Engineer: What is the target, and where does the binder sit?

Analyst: It is a DUF3617 family protein from Sphingosinicella, and the site spans a helix and neighbouring strands and loops. All structures and binding effects here are computed, not measured.

Engineer: The target sequence is: MLVTILAAAVLPAGAHAAGKSLWTTTGAIVSVNGPGVDAATKKLLISTPINHSVCAIKAPGDSEVKAAIGAAFGTCKYSRFTVRLGRVEAAAKCTGGSYGDASIAFVGTYNGTFYKGSNTSVFKTKTGDMTVRSNVNGRITGTC

The starting minibinder, 75 residues long, is: MEEIELKVKASKDVTISLVLKPSGIVEDVVENKNYLLKTPFGYFGPGPSKKEIKRVLKKRLKILKKRYKKLKAEQ

The two are predicted to dock like this:
């Protein structure tokens, strides 16, 4: 079972209002590889745009980014994590997430109101590893 | 808001569904016995009624089913 959570590097959500912005992520899955995934499903996913919005603070720090990743992937042990100097990088091995154990690698740029990057997620399934690669862009599109 | 799920069998082995989460986020879900893949695709704010949201989701689900079947036939 595989899921790509492509905005995970950006956001915590769920706090009440003041100082929160509506972050909109757009992007695309560029590949899905693994045993048992048929070609039509791969092509469908690649042709279906990523587009979602969440309410989060404008300039998330390390803890906010890690909380967002953990919400999707469970408990994560990071081998690399930087959210500074126009860069965002996160590499982690995670357990206990909704979709099983996974590793993630996200690399991108961030300027406080915009991010852009690439993610690779490898999900451990009973039938083998599923690798999902994606490209995403995020920007503030409103308040919340 | 209330969670809404609409689903359809796109083939013998594959089910496609659309899920509106309480946050307003809508997910595309593609599932078979070996995998379940979710991608967030859209958002509904507080304006439209449940009936209107279902109407939009049914239309999208029909589009996704048709696209999947076309892609399947091209294999």
């Amino acid at each position: 079972m595989l899921v790509t959570i492509l905005a995970a590097a950006v956001l915590p959500a769920g706090a009440h209002a003041a100082g929160k912005s509506l972050w909109t992520t757009t992007g695309a899955i560029v590949s899905v590889n693994g045993p048992g995934v048929d070609a039509a499903t791969k092509k469908l996913l690649i042709s279906t745009p990523i587009n979602h919005s969440v309410c989060a603070i404008k300039a998330p720090g390390d803890s906010e980014v890690k909380a967002a990743i953990g919400a999707a992937f469970g408990t994560c042990k990071y081998s690399r994590f930087t959210v500074r100097l126009g860069r965002v990088e996160a590499a982690a091995k995670c357990t206990g997430g909704s979709y099983g154990d996974a590793s993630i690698a996200f690399v991108g740029t961030y300027n406080g109101t915009f991010y852009k990057g690439s993610n690779t997620s490898v999900f451990k399934t009973k039938t083998g590893d599923m690798t999902v690669r994606s490209n995403v862009n995020g920007r503030i599109t409103g308040t919340c | 808001m209330e969670e809404i799920e609409l689903k359809v069998k796109a083939s013998k082995d594959v089910t496609i569904s659309l899920v509106l989460k309480p946050s307003g986020i809508v997910e595309d879900v593609v599932e078979n016995k070996n995998y379940l893949l979710k991608t967030p695709f859209g958002y509904f704010g507080p304006g439209p009624s449940k009936k209107e949201i279902k109407r939009v989701l049914k239309k999208r689900l029909k589009i996704l089913k048709k696209r999947y079947k076309k892609l399947k036939a091209e294999q």

Each candidate is compared with the baseline, the best design so far, and only improvements carry forward. Gain, loss or no change from D to L at position 28?

Analyst: A large predicted gain, giving a new baseline. On the binder's third strand, D28 only grazes target T48, whereas leucine packs against it. A nonpolar side chain probably suits the threonine's methyl group better than a charge does.

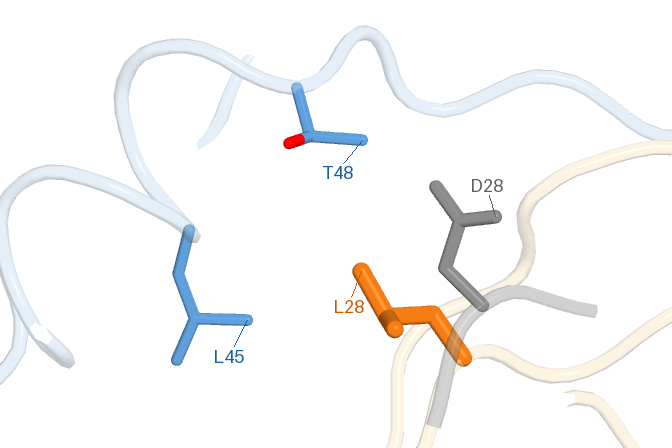
D to L at position 28 near target L45 and T48, with the old side chain gray, the new orange and target residues blue. Only one of the repeated predictions is pictured each time, with dashes for its possible hydrogen bonds; the description keeps to bonds found in a majority of the models.

Engineer: Is E to Y at position 27, with L to V at position 36, worth synthesizing for tighter binding?

Analyst: Likely yes; predicted binding improves, and both carry forward. The contacts don't explain it: position 27 loses its hydrogen bond to target Y99, and valine makes no lasting contact.

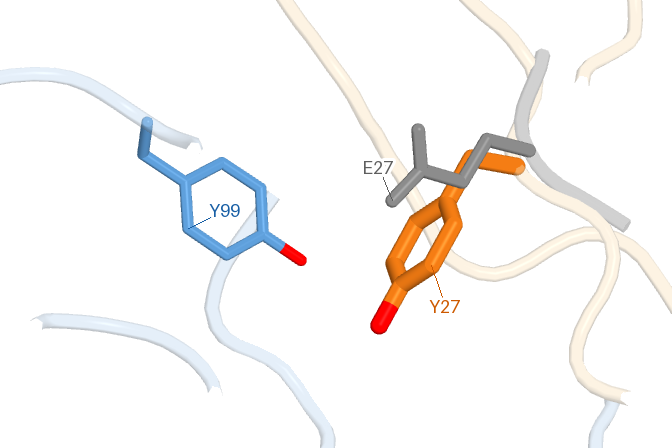
E to Y at position 27, beside target Y99.

Engineer: Do P to Y at position 40 and Q to N at position 75 make a weaker binder?

Analyst: Yes, much weaker in prediction. Binder positions 40 and 42 lose their backbone hydrogen bonds to target N51, and position 75 loosens from target A39. Disturbed strand pairing is plausible, though neither change is isolated.

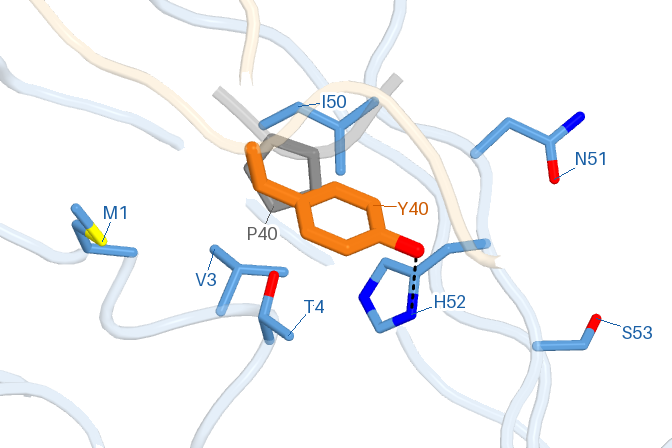
P to Y at position 40, near target T4, N51 and H52.

Engineer: Should G to A at position 42 bind worse than the baseline?

Analyst: No, it is predicted to bind about the same. The bond to target N51 uses the backbone, and alanine keeps it.

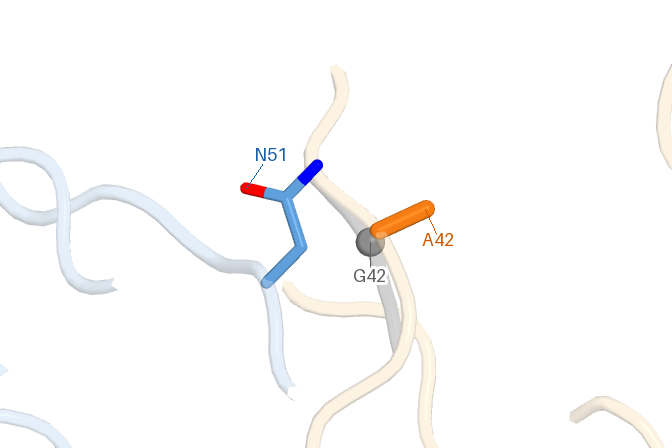
G to A at position 42, beside target N51.

Engineer: What do L to R at position 37 and Y to F at position 68 do to binding?

Analyst: They greatly weaken predicted binding, and the binder shifts. L37, on its fourth strand, lies against target L45 and M130; arginine brings charge into that greasy patch. On the binder's helix, phenylalanine loses tyrosine's hydrogen bond to target D38. Either could hurt.

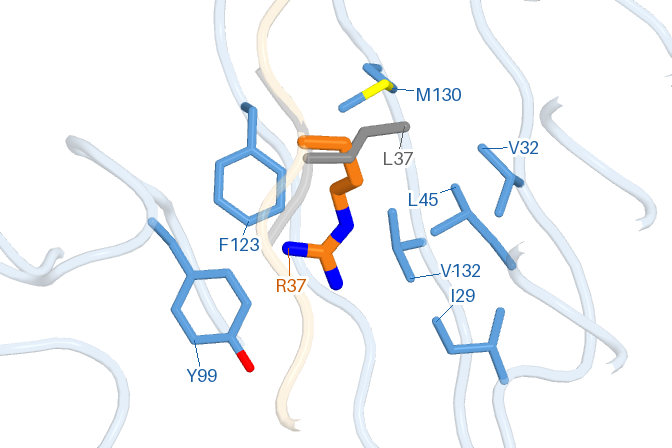
L to R at position 37, near target L45, Y99 and M130.

Engineer: Gain, loss or no change from L to R at position 37 alone?

Analyst: A large predicted loss, so this change suffices. Arginine additionally reaches target F123 and V132, but burying its charge probably costs more than those contacts repay.

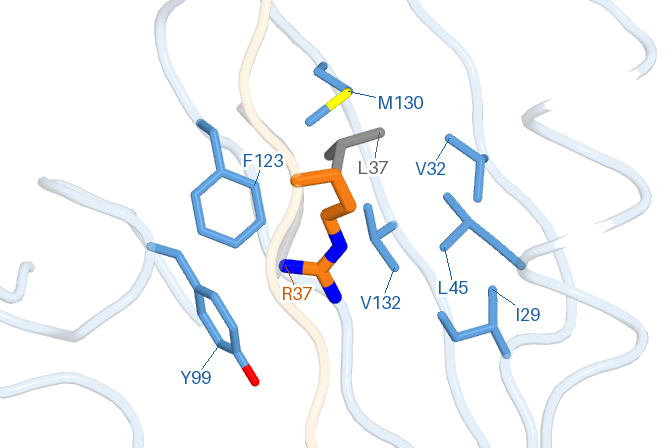
L to R at position 37, near target F123, M130 and V132.

Engineer: Is Y to S at position 35 worth making?

Analyst: No, it is expected to bind worse. Tyrosine covers target G36, V37, T41 and M130 and hydrogen-bonds to D38 and T41. Serine seems too short to do either job.

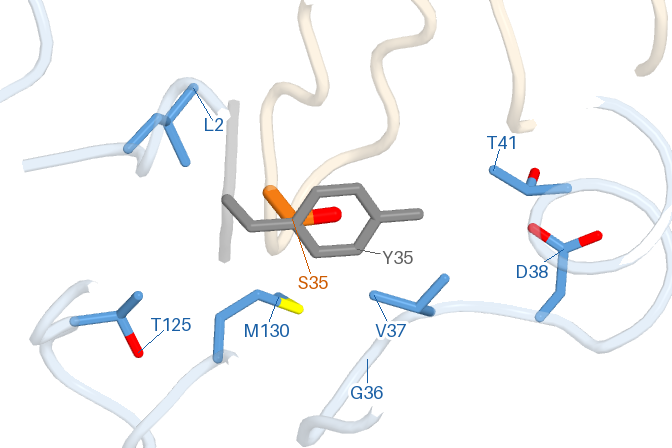
Y to S at position 35, near target V37, D38 and T41.

Engineer: Do I to F at position 25 and L to H at position 28 weaken the binder?

Analyst: Yes, sharply, the predictions say. Position 25 moves from target H52 to V54, A71 and A72, and position 28 from target T48 to L44. Binder P40 also loses its bond to target N51. The blame can't be divided.

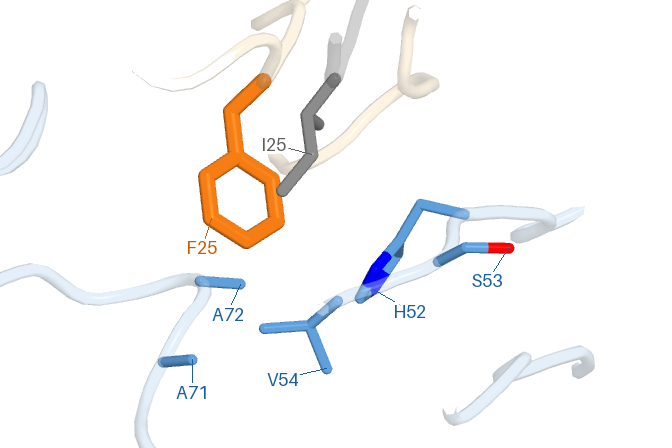
I to F at position 25, near target H52, V54 and A72.

Engineer: Should L to F at position 37, with Y to F at position 43, bind worse than the baseline?

Analyst: Yes, far worse as modelled. Position 43 keeps its partners, while F37 adds target I29 and V32, and binder Y35 loses target G36 and T41. The larger ring may crowd the patch, though it isn't tested alone.

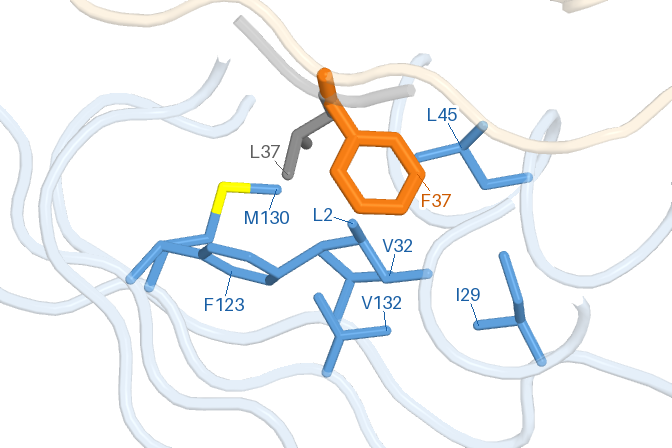
L to F at position 37, near target I29, V32 and L45.

Engineer: What does Y to E at position 68 do?

Analyst: It greatly weakens predicted binding. Tyrosine rests on A40, T41 and L44 of the target helix and hydrogen-bonds to target D38. Glutamate gives up that packing and sits close to D38, where like charges probably repel.

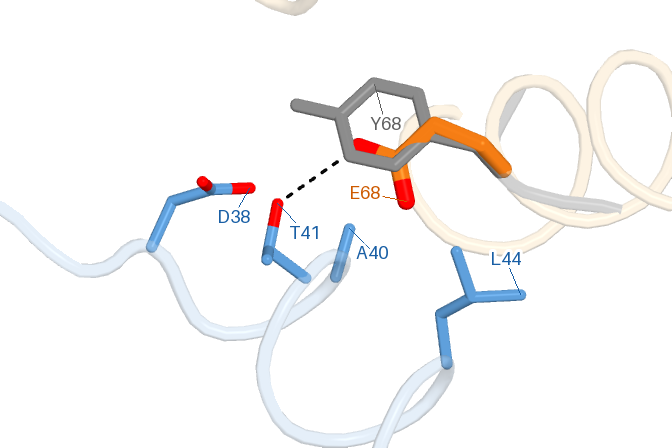
Y to E at position 68, near target D38, A40 and L44.

Engineer: Gain, loss or no change from Y to E at position 27 with F to V at position 41?

Analyst: A predicted gain, and both enter the baseline. Tyrosine only brushes target Y99, whereas the restored glutamate hydrogen-bonds to target S98. Valine keeps the contact with target T48 and adds a backbone bond to N51. Either or both may help.

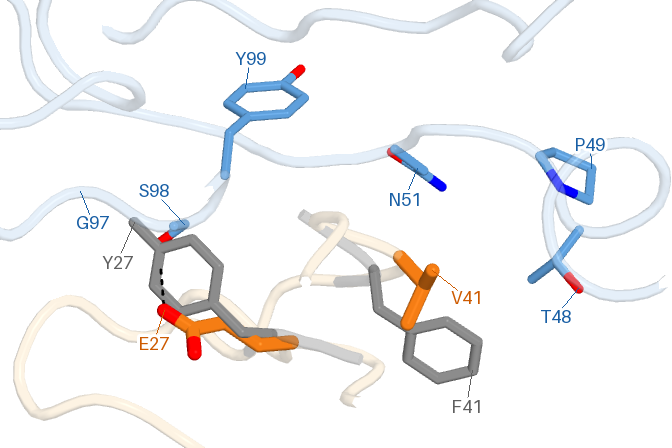
F to V at position 41 and Y to E at position 27, near target T48, N51 and S98.

Engineer: Is K to E at position 38, with Q to I at position 75, worth synthesizing?

Analyst: No, predicted binding is worse. Position 38 leaves target Y99 for T4, and binder E27 and P40 lose target S98. Releasing that loop may outweigh isoleucine's added contact with target A40.

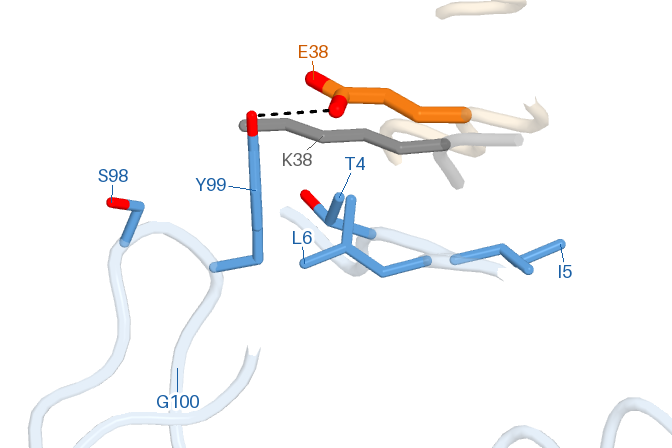
K to E at position 38, near target T4, S98 and Y99.

Engineer: Do L to F at position 64 and Q to M at position 75 make it weaker?

Analyst: Not weaker, just equivalent in prediction. Phenylalanine firms up a faint contact with target T48 as binder V41 loses its own. Methionine meets target A39, as glutamine does.

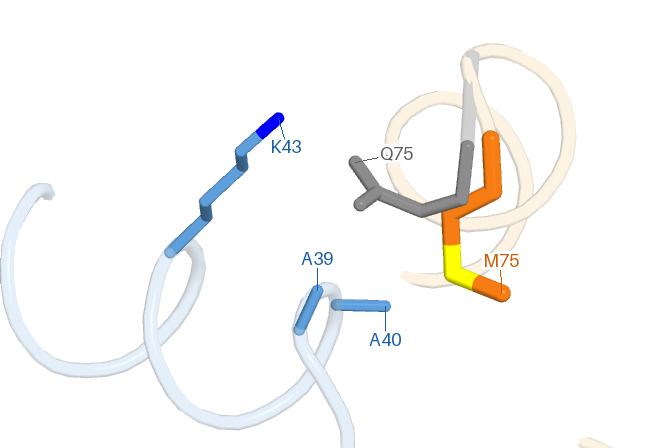
Q to M at position 75, near target A39, A40 and K43.

Engineer: Should L to V at position 64, with K to R at position 72, fall below the baseline?

Analyst: No, computed binding is about level. Valine settles against target L44, which leucine only skims, and neither lysine nor arginine does more than graze target A40.

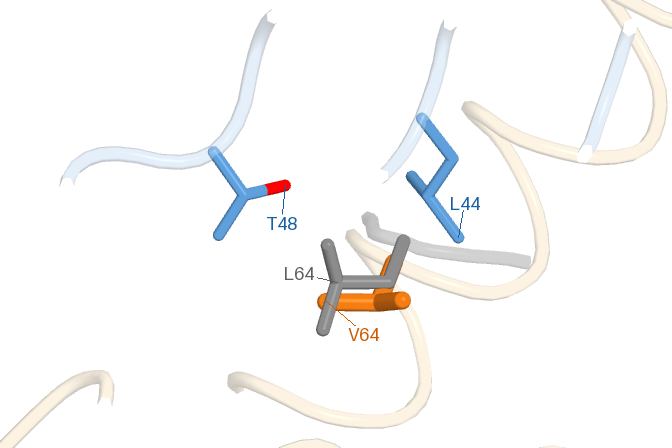
L to V at position 64, near target L44 and T48.

Engineer: What do V to N at position 14 and T to S at position 39 do?

Analyst: Nothing notable; predicted binding holds steady. Faint contacts become hydrogen bonds, from asparagine to target D38 and T41, and from serine's backbone to target S98. But binder Y35 and V41 lose their bonds to target D38 and N51 respectively, perhaps cancelling any benefit.

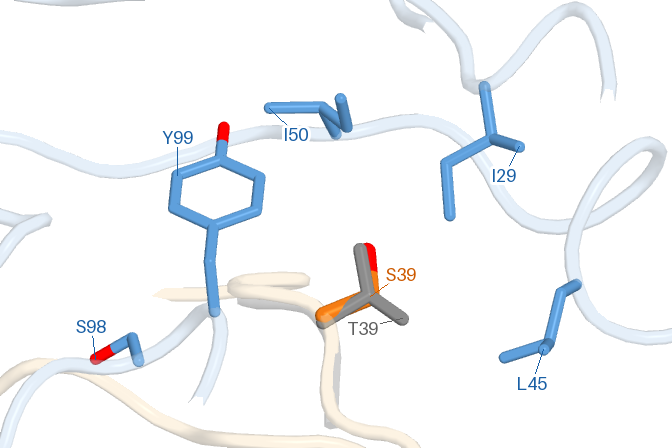
T to S at position 39, near target I50, S98 and Y99.

Engineer: Gain, loss or no change from Y to E at position 35 with V to F at position 41?

Analyst: A large predicted loss. Position 35 trades target D38 and T41 for T125 and T127, possibly because D38 repels glutamate. Position 41 also loses its backbone bond to target N51, so both may contribute.

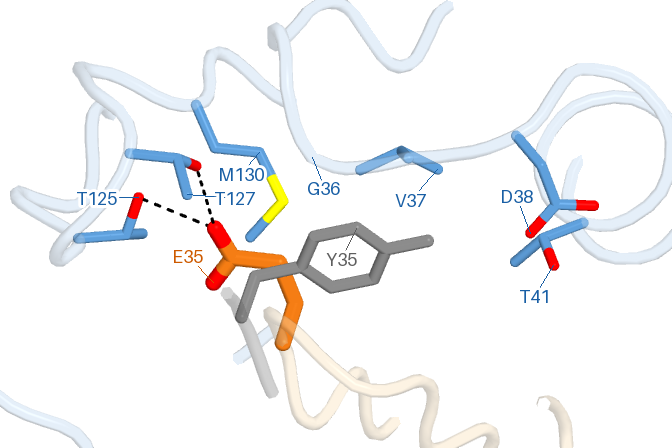
Y to E at position 35, near target D38, T125 and T127.

Engineer: Is V to Q at position 30, with G to S at position 42, worth making?

Analyst: Probably not; modelled binding looks unchanged. Glutamine keeps valine's contact with target T41, bonds to its backbone and reaches L44, without evident benefit. Serine preserves the backbone bond to target N51.

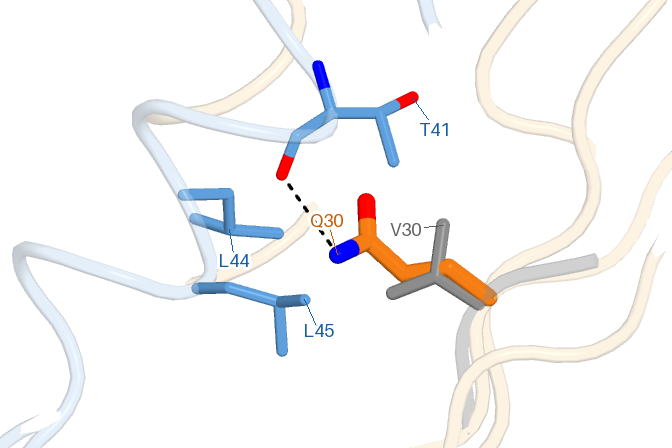
V to Q at position 30, near target T41, L44 and L45.

Engineer: Do Y to R at position 35 and L to V at position 71 weaken binding?

Analyst: No, it is predicted to be equivalent. Arginine loses target V37 and M130, but its salt bridge with D38 may compensate. Valine retains target A40 and K43 while losing L44.

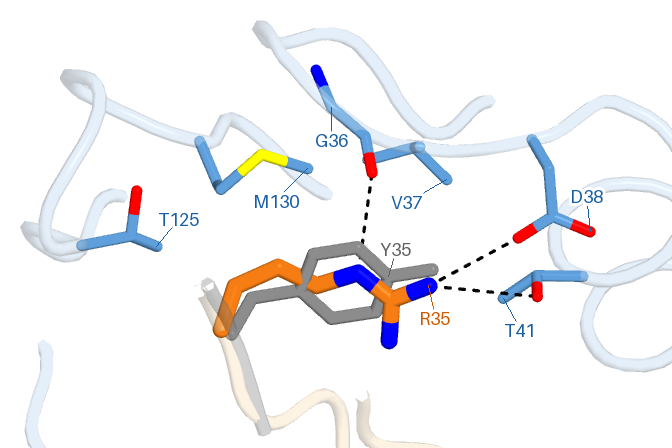
Y to R at position 35, near target G36, D38 and T41.

Engineer: Which candidate is best overall?

Analyst: The one with D to L at position 28, L to V at position 36 and F to V at position 41; position 27 is back to E. It is predicted to bind far better than the start, with a confidently modelled interface.

Its sequence is: MEEIELKVKASKDVTISLVLKPSGIVELVVENKNYVLKTPVGYFGPGPSKKEIKRVLKKRLKILKKRYKKLKAEQ

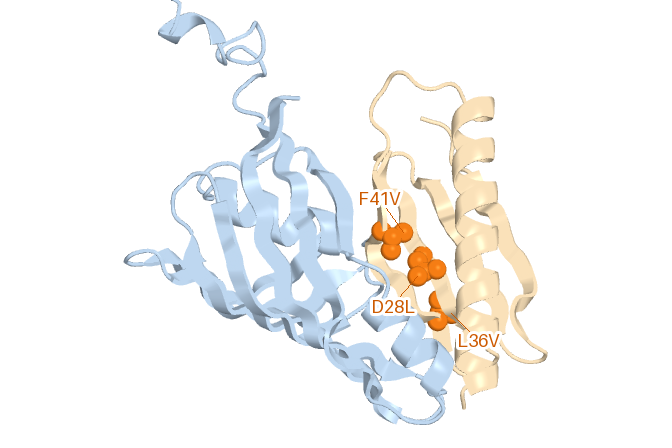
The final complex, target pale blue and binder pale orange, with side chains that differ from the start as orange spheres.

Engineer: So what does this target want from a binder?

Analyst: The predictions favor backbone pairing between binder positions 40 to 42 and target N51, using proline, valine and then a small residue. They favor leucine at 28 against target T48, and leucine at 37 against target L45 and M130. Tyrosines at 35 and 68 combine packing with hydrogen bonds to target D38, and arginine appears tolerable at 35. Binder E27 and K38 hold the target's S98 and Y99, though the evidence there comes from paired changes.

They argue against arginine, and possibly a bulky ring, at 37, against a residue as short as serine at 35, and against negative charge facing target D38, at 68 and probably at 35.